Engineer: The target is an archaeal ester cyclase, with this sequence: MAHTPSESERLARDYLESVWNQRGYAEIPSLVSASFVMYDPTAPAGDVSGPRGEVHGPDGLETFVRGVVAGFPDFHVTVRRMLSDGDVVMYDGRLRLTHEGTFFGIPPTGRRVEVRYMGQIEVADGAIEEHRVYPPVLEIAEQLGLTSLAVVPYLPRLTWGLLTRRR

The starting binder is an antibody Fv: VH: QVQLQQSGPGLVKPSGTLSLTCAVSGASISDEYYWSWVRQSPGRGLEWIGGILDDGIAKYSPSLKSRVTMSVDQPKNQFSLHLTSVTAADTAVYYCARLDFKSGYWGQGTLVTVSS VL: DIQLTQSPSSLSVSVGDRVTITCRASQAIRKFLAWYQQKPGKAPKLLLYAADTLQSGVPSRFSGSGSGTDFTLTISSLQPEDFATYYCQHNSYETFFGGGTKVEIK

Co-folded model of the target and the binder:
């Protein structure tokens, strides 16, 4: 039998397409809840978005998407598979991106990224309540040329930088 | 600039297999889009058959899933449709297409007649 | 499963008329609705996407509106080249088409 998408899957697809693929920032308040939270380990701490690894509310989401798109102007997520159980949606996403802009302080490397990642979206009252992503951060950094053997000696400084950003 | 060019036979015997190929130019088959097939029979309008990504992940119309397969030939920048066990009800104009959020690119159409 | 219901199924109109075509989705699809024009023997041509955004090269006499379930395509002053069949379309996991609206000369 063919998979028949649920209402939650439809909303998740609409959210990914409208906000992330189409840069539809004006649509964000109608797609996500006021209490929306995104969990993304690449998210920097920010005055609008919240603590490191978290993106809070419609304004935080807009700020974060703009930051991602600034680093990767060709940003596009392709959903390969999506399944749901009630209001919880899980998906298999594919990214084929080029690092042509500054990505949260990281200058452009000009390198291409091709990765798959898993995401989870929770729906409440017809809106996206939570978006959690599980990106292969080490693989992305390796493809960008940032994590080869040269990174290992600087792990204490990198740890220090992460700790100071949570303030 | 994206152009889709169809090829394949326009006559298929009942119970046979309908096979069509779409050549893509002005874009790469490995771009981040599903590559689709749509058919149009007299009086029934447009019917989506399915779509495929360059890595072989495919989605098919539930009503046709048991009889349809699609494939991608990345070196040739082409994708193909195979519909098995055809009947007269499968007589239609078949289009390949890329139907994304901001764009719709269509092949020229191929009338496929199922006739003994 | 989404069904797109177009009305009317056909229109007889004159050059210069204002033409209004509706499309109703069986479920809310926000603004993810496109409009296509098809002339006999030709593939469909995209006119509008995102309910109200004109595709490049489409005359400004075409406009769209709607969100949720109810959508409208309007031709403000019909031209001779606008006699065609019009389809609404929605992409999600599957691609859905409306039944079409034939706009023909009175």
């Amino acid at each position: 039998m063919a998979h028949t998408p649920s209402e939650s899957e439809r909303l998740a697809r609409d959210y990914l397409e409208s906000v992330w693929n189409q840069r539809g920032y004006a649509e964000i308040p109608s797609l996500v809840s006021a209490s929306f939270v995104m969990y993304d380990p690449t998210a920097p701490a920010g005055d609008v978005s919240g603590p490191r690894g978290e993106v809070h509310g419609p304004d935080g989401l807009e700020t974060f998407v703009r930051g991602v798109v600034a680093g990767f102007p060709d940003f596009h997520v392709t959903v390969r598979r999506m399944l749901s159980d009630g209001d919880v949606v899980m998906y298999d996403g594919r990214l084929r991106l080029t690092h042509e802009g500054t990505f949260f302080g990281i200058p452009p490397t000009g390198r291409r990224v091709e990765v798959r990642y898993m995401g989870q979206i929770e729906v409440a009252d017809g809106a996206i309540e939570e978006h959690r992503v599980y990106p292969p951060v080490l693989e992305i950094a390796e493809q960008l040329g940032l994590t080869s053997l040269a990174v290992v000696p600087y792990l204490p400084r990198l740890t220090w930088g992460l700790l100071t950003r949570r303030r | 600039q994206v152009q889709l060019q169809q090829s394949g036979p326009g006559l298929v015997k009942p119970s046979g297999t309908l096979s069509l190929t779409c050549a893509v130019s002005g874009a790469s088959i490995s771009d981040e889009y599903y590559w689709s097939w749509v058919r149009q029979s007299p009086g029934r309008g447009l019917e989506w058959i399915g779509g495929i990504l360059d890595d072989g992940i495919a989605k098919y119309s539930p009503s046709l899933k048991s009889r349809v397969t699609m494939s991608v030939d990345q070196p040739k920048n082409q994708f193909s449709l195979h519909l098995t066990s055809v009947t007269a009800a499968d007589t239609a104009v078949y289009y390949c297409a890329r139907l994304d959020f901001k764009s719709g690119y269509w092949g020229q159409g191929t009338l496929v007649t199922v006739s003994s | 499963d989404i069904q797109l219901t177009q009305s009317p199924s056909s229109l007889s109109v004159s050059v210069g008329d204002r033409v209004t075509i509706t499309c109703r989705a069986s479920q809310a699809i926000r603004k993810f609705l496109a409009w296509y024009q098809q002339k006999p023997g030709k593939a469909p041509k995209l006119l509008l996407y995102a309910a109200d955004t004109l595709q490049s090269g489409v005359p400004s006499r075409f406009s769209g509106s709607g969100s949720g379930t109810d959508f409208t395509l309007t031709i403000s002053s019909l031209q001779p080249e606008d006699f065609a069949t019009y389809y609404c379309q929605h992409n999600s996991y599957e691609t859905f088409f409306g039944g079409g609206t034939k706009v023909e000369i009175k």

Where do they meet?

Analyst: Every structure and binding effect here comes from a computer prediction, and none is measured. Numbering is sequential along each chain, with no antibody scheme. The heavy chain covers target strands bearing Thr78, Arg80, Arg94 and Arg96, meeting the arginines with its Glu32, Asp54 and Asp55. The light chain lies against a helical patch around target Arg10, Arg13, Asp14 and Leu31.

Engineer: Give me a call on heavy-chain E32Y: keep, cut, or indifferent?

Analyst: Cut; predicted binding worsens. In CDR-H1, Glu32 forms salt bridges with target Arg94 and Arg96 and a hydrogen bond with Thr78. The mutant cannot be placed reliably, perhaps because a bulky ring fits this polar spot poorly.

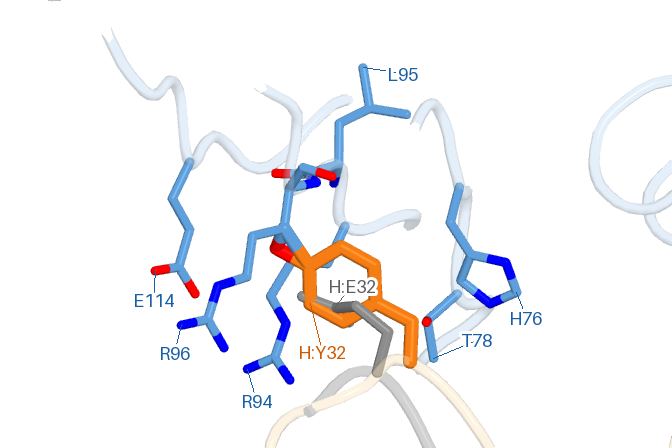
Heavy-chain E32Y, with the old side chain gray, the new one orange, and target residues including Thr78, Arg94 and Arg96 blue. In every panel, a dashed line is a polar contact in that particular model; the description keeps to bonds found in a majority of the models.

Engineer: Should I prioritize light-chain Q27E when choosing which binders to make?

Analyst: No, deprioritize it; predicted binding falls. Gln27 in CDR-L1 hydrogen-bonds to target Arg10. Glutamate might seem a natural partner for arginine, but the mutant has no dependable pose, so the contacts leave the loss unexplained.

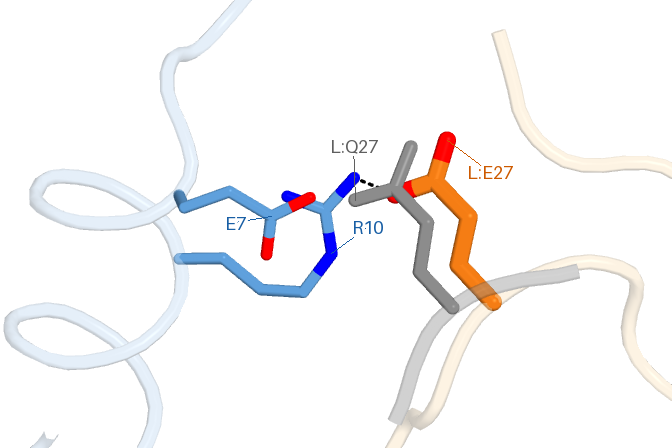
Light-chain Q27E with target Glu7 and Arg10.

Engineer: Can you tell me whether heavy-chain I57G improves or worsens binding?

Analyst: Worsens it, in the prediction. Ile57 in CDR-H2 rests against target Arg80, while the mutant's placement is uncertain. Glycine probably gives up that packing and may loosen the loop.

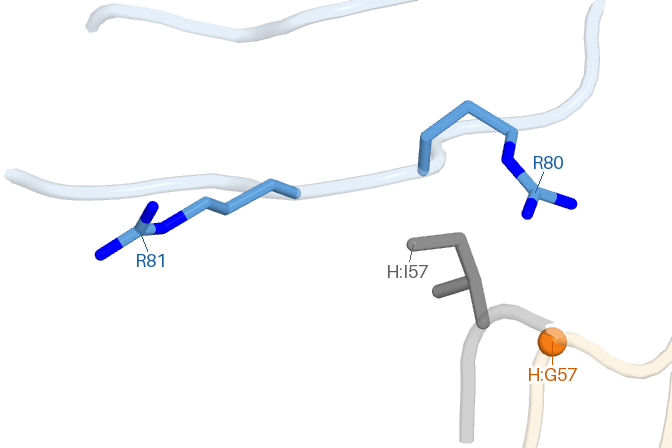
Heavy-chain I57G with target Arg80 and Arg81.

Engineer: Could you help me understand how light-chain R30L affects recognition of the target?

Analyst: Predicted recognition improves. Arg30 in CDR-L1 touches target Leu31 and hydrogen-bonds to the backbone of target Ser30. Leucine loses that bond but lies against both Leu31 and Asp14, which may be a snugger fit here, although light-chain Tyr93 loses contact with target Arg13. This mutant becomes the working design.

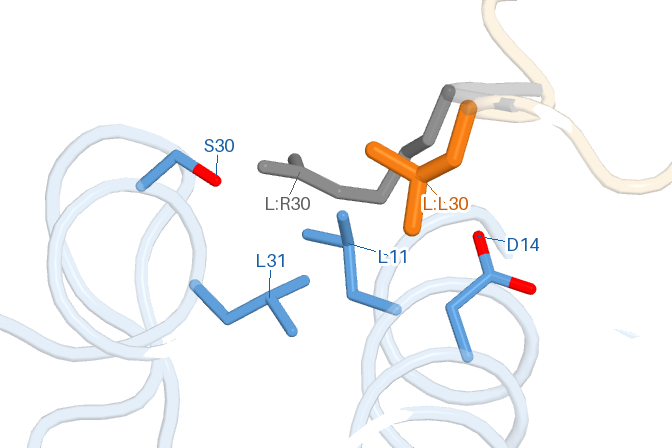
Light-chain R30L with target Asp14, Ser30 and Leu31.

Engineer: Is binding better after light-chain S92Q, or not?

Analyst: No, it's predicted to be worse. Ser92 in CDR-L3 only grazes target Arg10 and Arg13. Glutamine hydrogen-bonds to Asp14 and the Arg13 backbone, and light-chain Tyr93 regains Arg13. However, heavy-chain Tyr34 and Leu53 lose contacts with target Arg80, so the longer side chain may shift the whole binder.

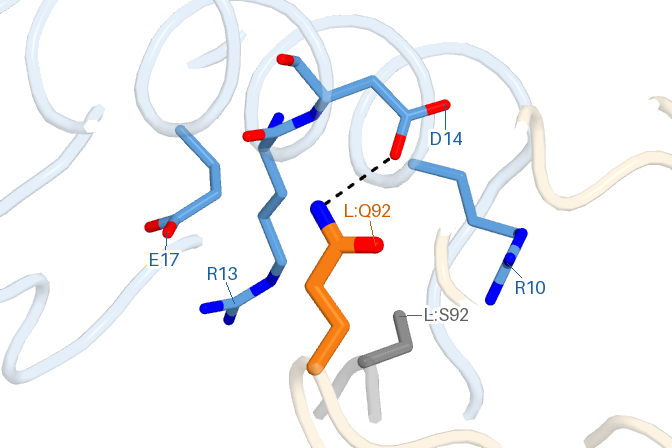
Light-chain S92Q with target Arg10, Arg13 and Asp14.

Engineer: Keep, cut, or indifferent on light-chain S92N?

Analyst: Keep; modelled binding improves. Asparagine turns serine's glancing contacts into packing against target Arg10 and Arg13, and hydrogen-bonds to Asp14. Light-chain Tyr93 again regains Arg13, this time with nothing lost elsewhere. The shorter amide seems to fit without disturbing the heavy chain, and it joins the working design.

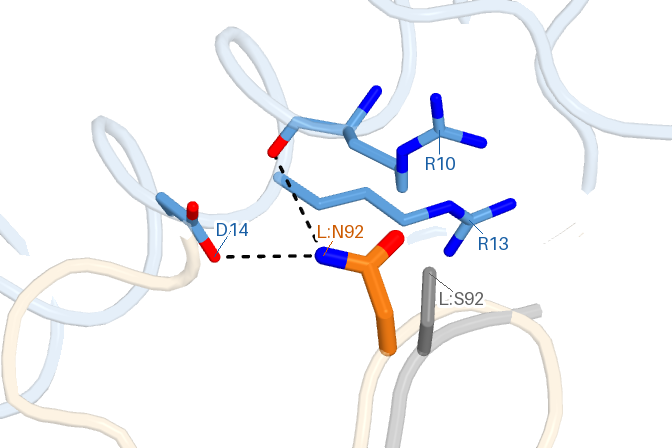
Light-chain S92N with target Arg10, Arg13 and Asp14.

Engineer: Should I prioritize heavy-chain I57K?

Analyst: No; predicted binding falls sharply. In the working design, Ile57 lies against target Arg80 and Arg81. The lysine mutant finds no convincing pose, plausibly because both arginines repel its positive charge.

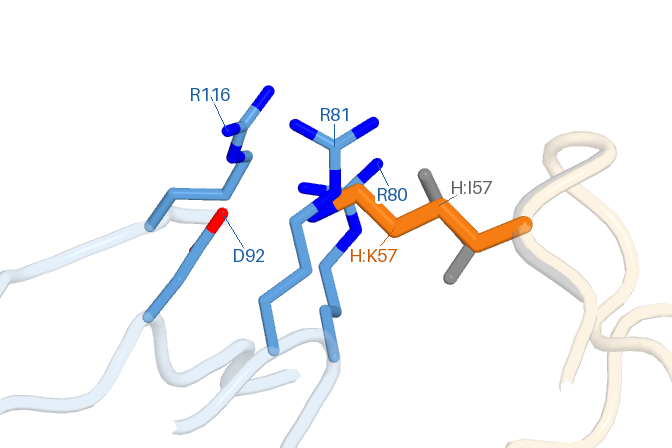
Heavy-chain I57K laid onto the earlier design's pose, with target Arg80 and Arg81.

Engineer: Does heavy-chain I57Y improve or worsen binding?

Analyst: Neither; the prediction looks neutral. Tyrosine keeps the contact with target Arg80 but not Arg81, and heavy-chain Tyr34 loses its hydrogen bond to the Arg80 backbone. A sizeable uncharged side chain may be enough here. The working design retains isoleucine.

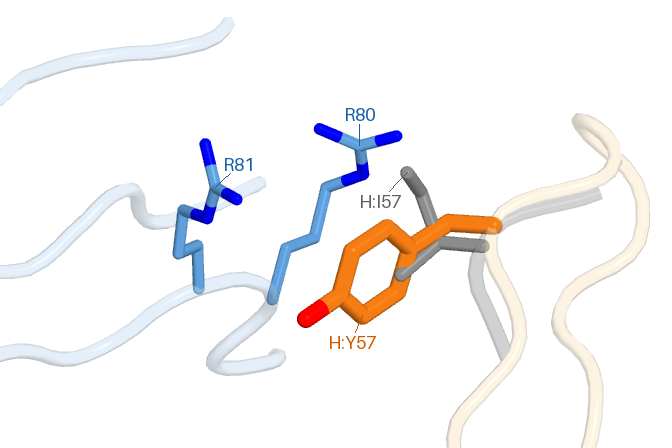
Heavy-chain I57Y with target Arg80 and Arg81.

Engineer: I wonder what heavy-chain E32N does to recognition.

Analyst: Modelled recognition improves. Glutamate's salt bridges go, but asparagine hydrogen-bonds to target Thr78, Arg94 and the backbones of His76 and Arg94, while nestling against Arg94 and Arg96. Heavy-chain Tyr33, Tyr34 and Leu53 gain packing with target His76, Thr78 and Arg94 respectively, though Leu53 leaves Arg80 and light-chain Asn92 leaves Arg10. A compact amide both donates and accepts hydrogen bonds, which may matter more here than charge. The replacement is carried forward.

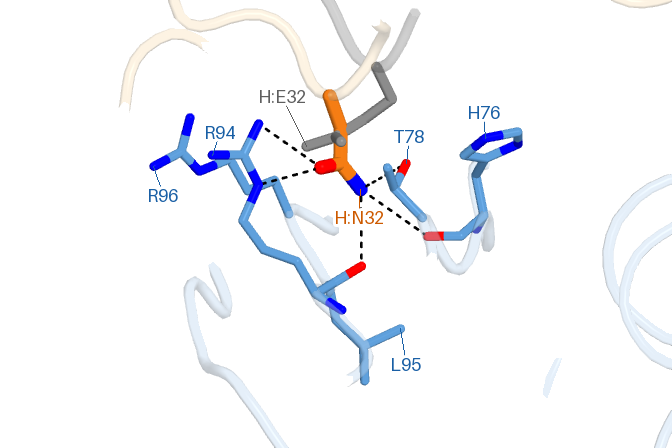
Heavy-chain E32N with target His76, Thr78, Arg94 and Arg96.

Engineer: Is binding better after light-chain Q27N?

Analyst: Not better; predicted binding is about the same. The shorter amide loses glutamine's hydrogen bond to target Arg10 and makes no lasting contact, suggesting that bond contributes little. Gln27 stays.

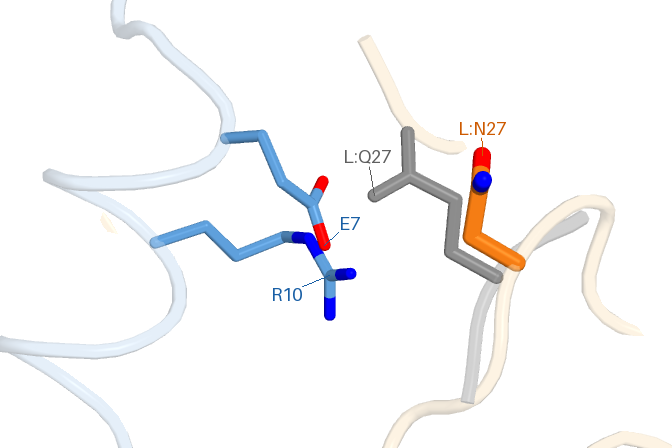
Light-chain Q27N with target Glu7 and Arg10.

Engineer: What's your call on light-chain N92R?

Analyst: Cut; predicted binding is far worse. Asn92 sits against target Arg13 and hydrogen-bonds to Asp14, whereas the mutant has no trustworthy placement. Arginine could pair with Asp14 in principle, but is probably too long and too close to the target's own arginines.

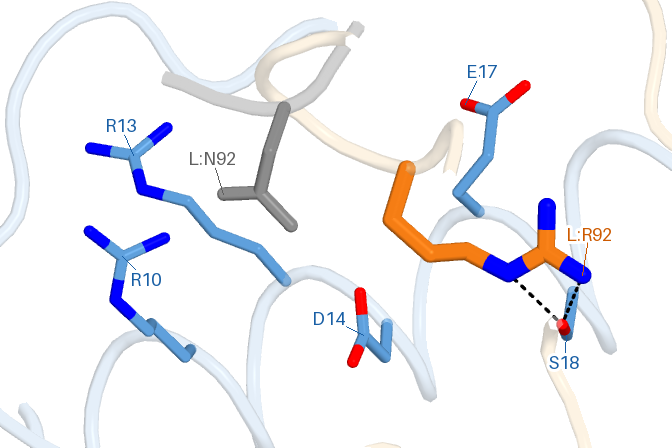
Light-chain N92R with target Arg10, Arg13, Asp14 and Glu17.

Engineer: Does heavy-chain N32F deserve priority?

Analyst: No; computed binding falls. Phenylalanine touches target Arg94, Arg96, Glu114 and Val115 and still hydrogen-bonds through its backbone, but its ring cannot replace asparagine's side-chain bonds. Among other shifts, heavy-chain Asp54 loses its salt bridge to target Arg96. As with tyrosine, bulk seems a poor trade for a close polar fit.

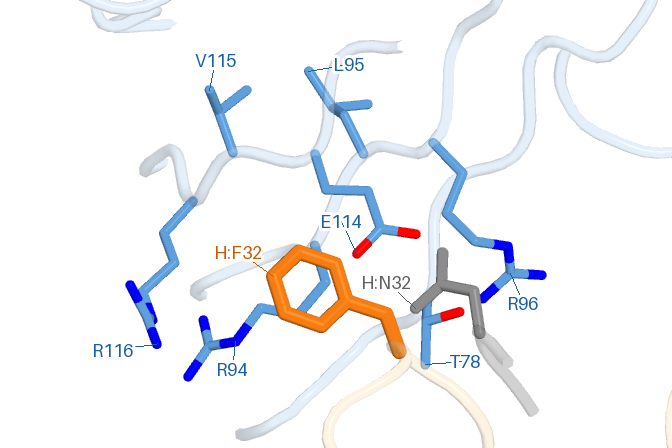
Heavy-chain N32F with target Arg94, Arg96, Glu114 and Val115.

Engineer: Can you tell me whether heavy-chain L53H helps or hurts binding?

Analyst: It's predicted to hurt badly. Leu53 in CDR-H2 is tucked against target Thr78 and Arg94, and with histidine no reliable pose emerges. A flat, polar ring probably cannot reproduce that aliphatic packing.

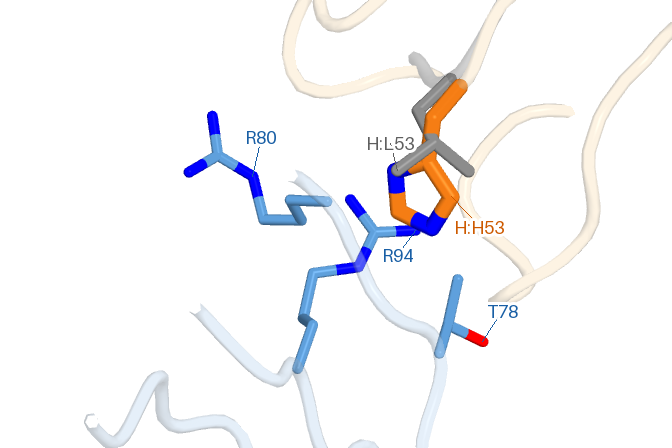
Heavy-chain L53H laid onto the earlier design's pose, with target Thr78, Arg80 and Arg94.

Engineer: How does heavy-chain S30D affect recognition?

Analyst: Predicted recognition looks essentially the same. This CDR-H1 position hydrogen-bonds to target Arg96 through its backbone in both designs, which may explain the tolerance. Light-chain Asn92 gains contacts with target Arg10, while heavy-chain Asn32 loses its bond to target His76 and heavy-chain Leu53 slips off Arg94. The working design keeps serine.

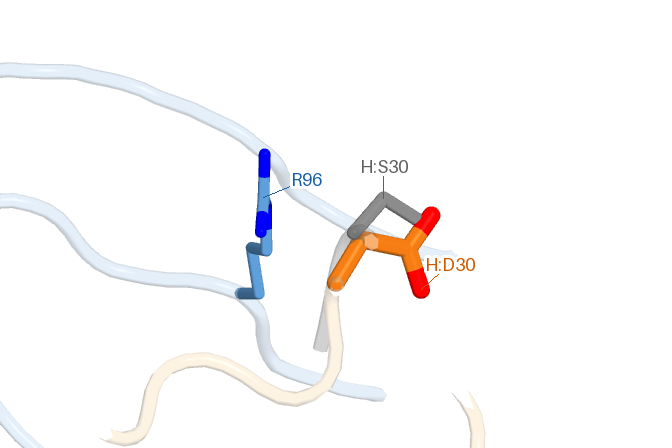
Heavy-chain S30D with target Arg96.

Engineer: Is binding better after heavy-chain L53E, or not?

Analyst: No, it's expected to be much worse. Leucine packs against target Thr78 and Arg94, and the glutamate mutant cannot be positioned with confidence. Together with histidine, this suggests the position needs nonpolar packing despite the arginines around it.

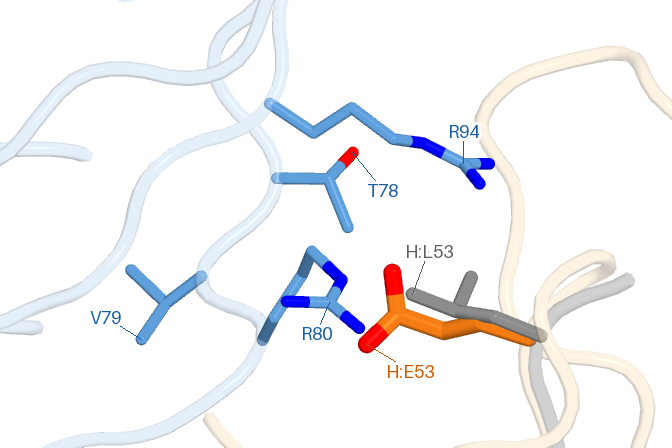
Heavy-chain L53E laid onto the earlier design's pose, with target Thr78, Arg80 and Arg94.

Engineer: Give me a call on light-chain L30R: keep, cut, or indifferent?

Analyst: Keep; predicted binding improves. Leu30 by now touches only target Asp14. Arginine forms a salt bridge with Asp14 and reaches Leu31. Light-chain Asn92 gains packing and a hydrogen bond to the backbone of target Arg10, while light-chain Gln27 loses its bond to that residue. This reverses the earlier replacement, but the starting arginine lacks the salt bridge, so the intervening changes may position it differently. Arginine returns to the working design.

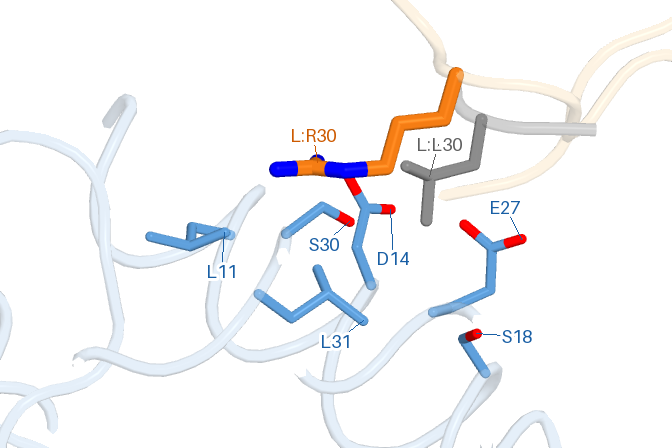
Light-chain L30R with target Asp14, Ser30 and Leu31.

Engineer: Which design comes out best overall?

Analyst: The one with heavy-chain E32N and light-chain S92N, predicted to bind far better than the start, with a confidently modelled interface: VH: QVQLQQSGPGLVKPSGTLSLTCAVSGASISDNYYWSWVRQSPGRGLEWIGGILDDGIAKYSPSLKSRVTMSVDQPKNQFSLHLTSVTAADTAVYYCARLDFKSGYWGQGTLVTVSS VL: DIQLTQSPSSLSVSVGDRVTITCRASQAIRKFLAWYQQKPGKAPKLLLYAADTLQSGVPSRFSGSGSGTDFTLTISSLQPEDFATYYCQHNNYETFFGGGTKVEIK

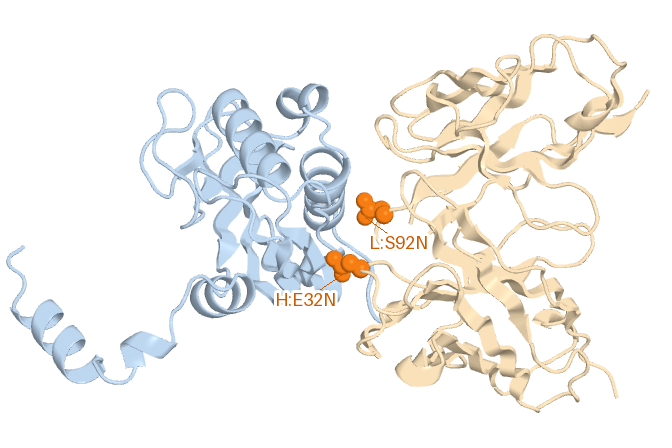
The whole final complex, with the target pale blue, the binder pale orange and side chains that differ from the start as orange spheres.

Engineer: So what does this target want from a binder?

Analyst: Along the strands, the predictions favor a small amide at heavy-chain 32, leucine at 53 and a substantial uncharged side chain at 57. Heavy-chain Asp54 and Asp55 pair with the target's arginines, Tyr34 bonds to its backbone, and Phe101 covers target Glu17 and Gln22, though no replacement tests these.

On the helices, they favor asparagine at light-chain 92 and, with both new asparagines present, arginine at light-chain 30, each engaging target Asp14. Light-chain Phe32 and Tyr93 supply aromatic packing alongside.

On the heavy chain, the predictions argue against aromatics at 32, histidine or glutamate at 53, and glycine or lysine at 57. On the light chain, they disfavor long side chains at 92 and glutamate at 27. A nearby target arginine is not reason enough to add an acid, since side-chain length, packing and hydrogen-bond fit appear to count for more.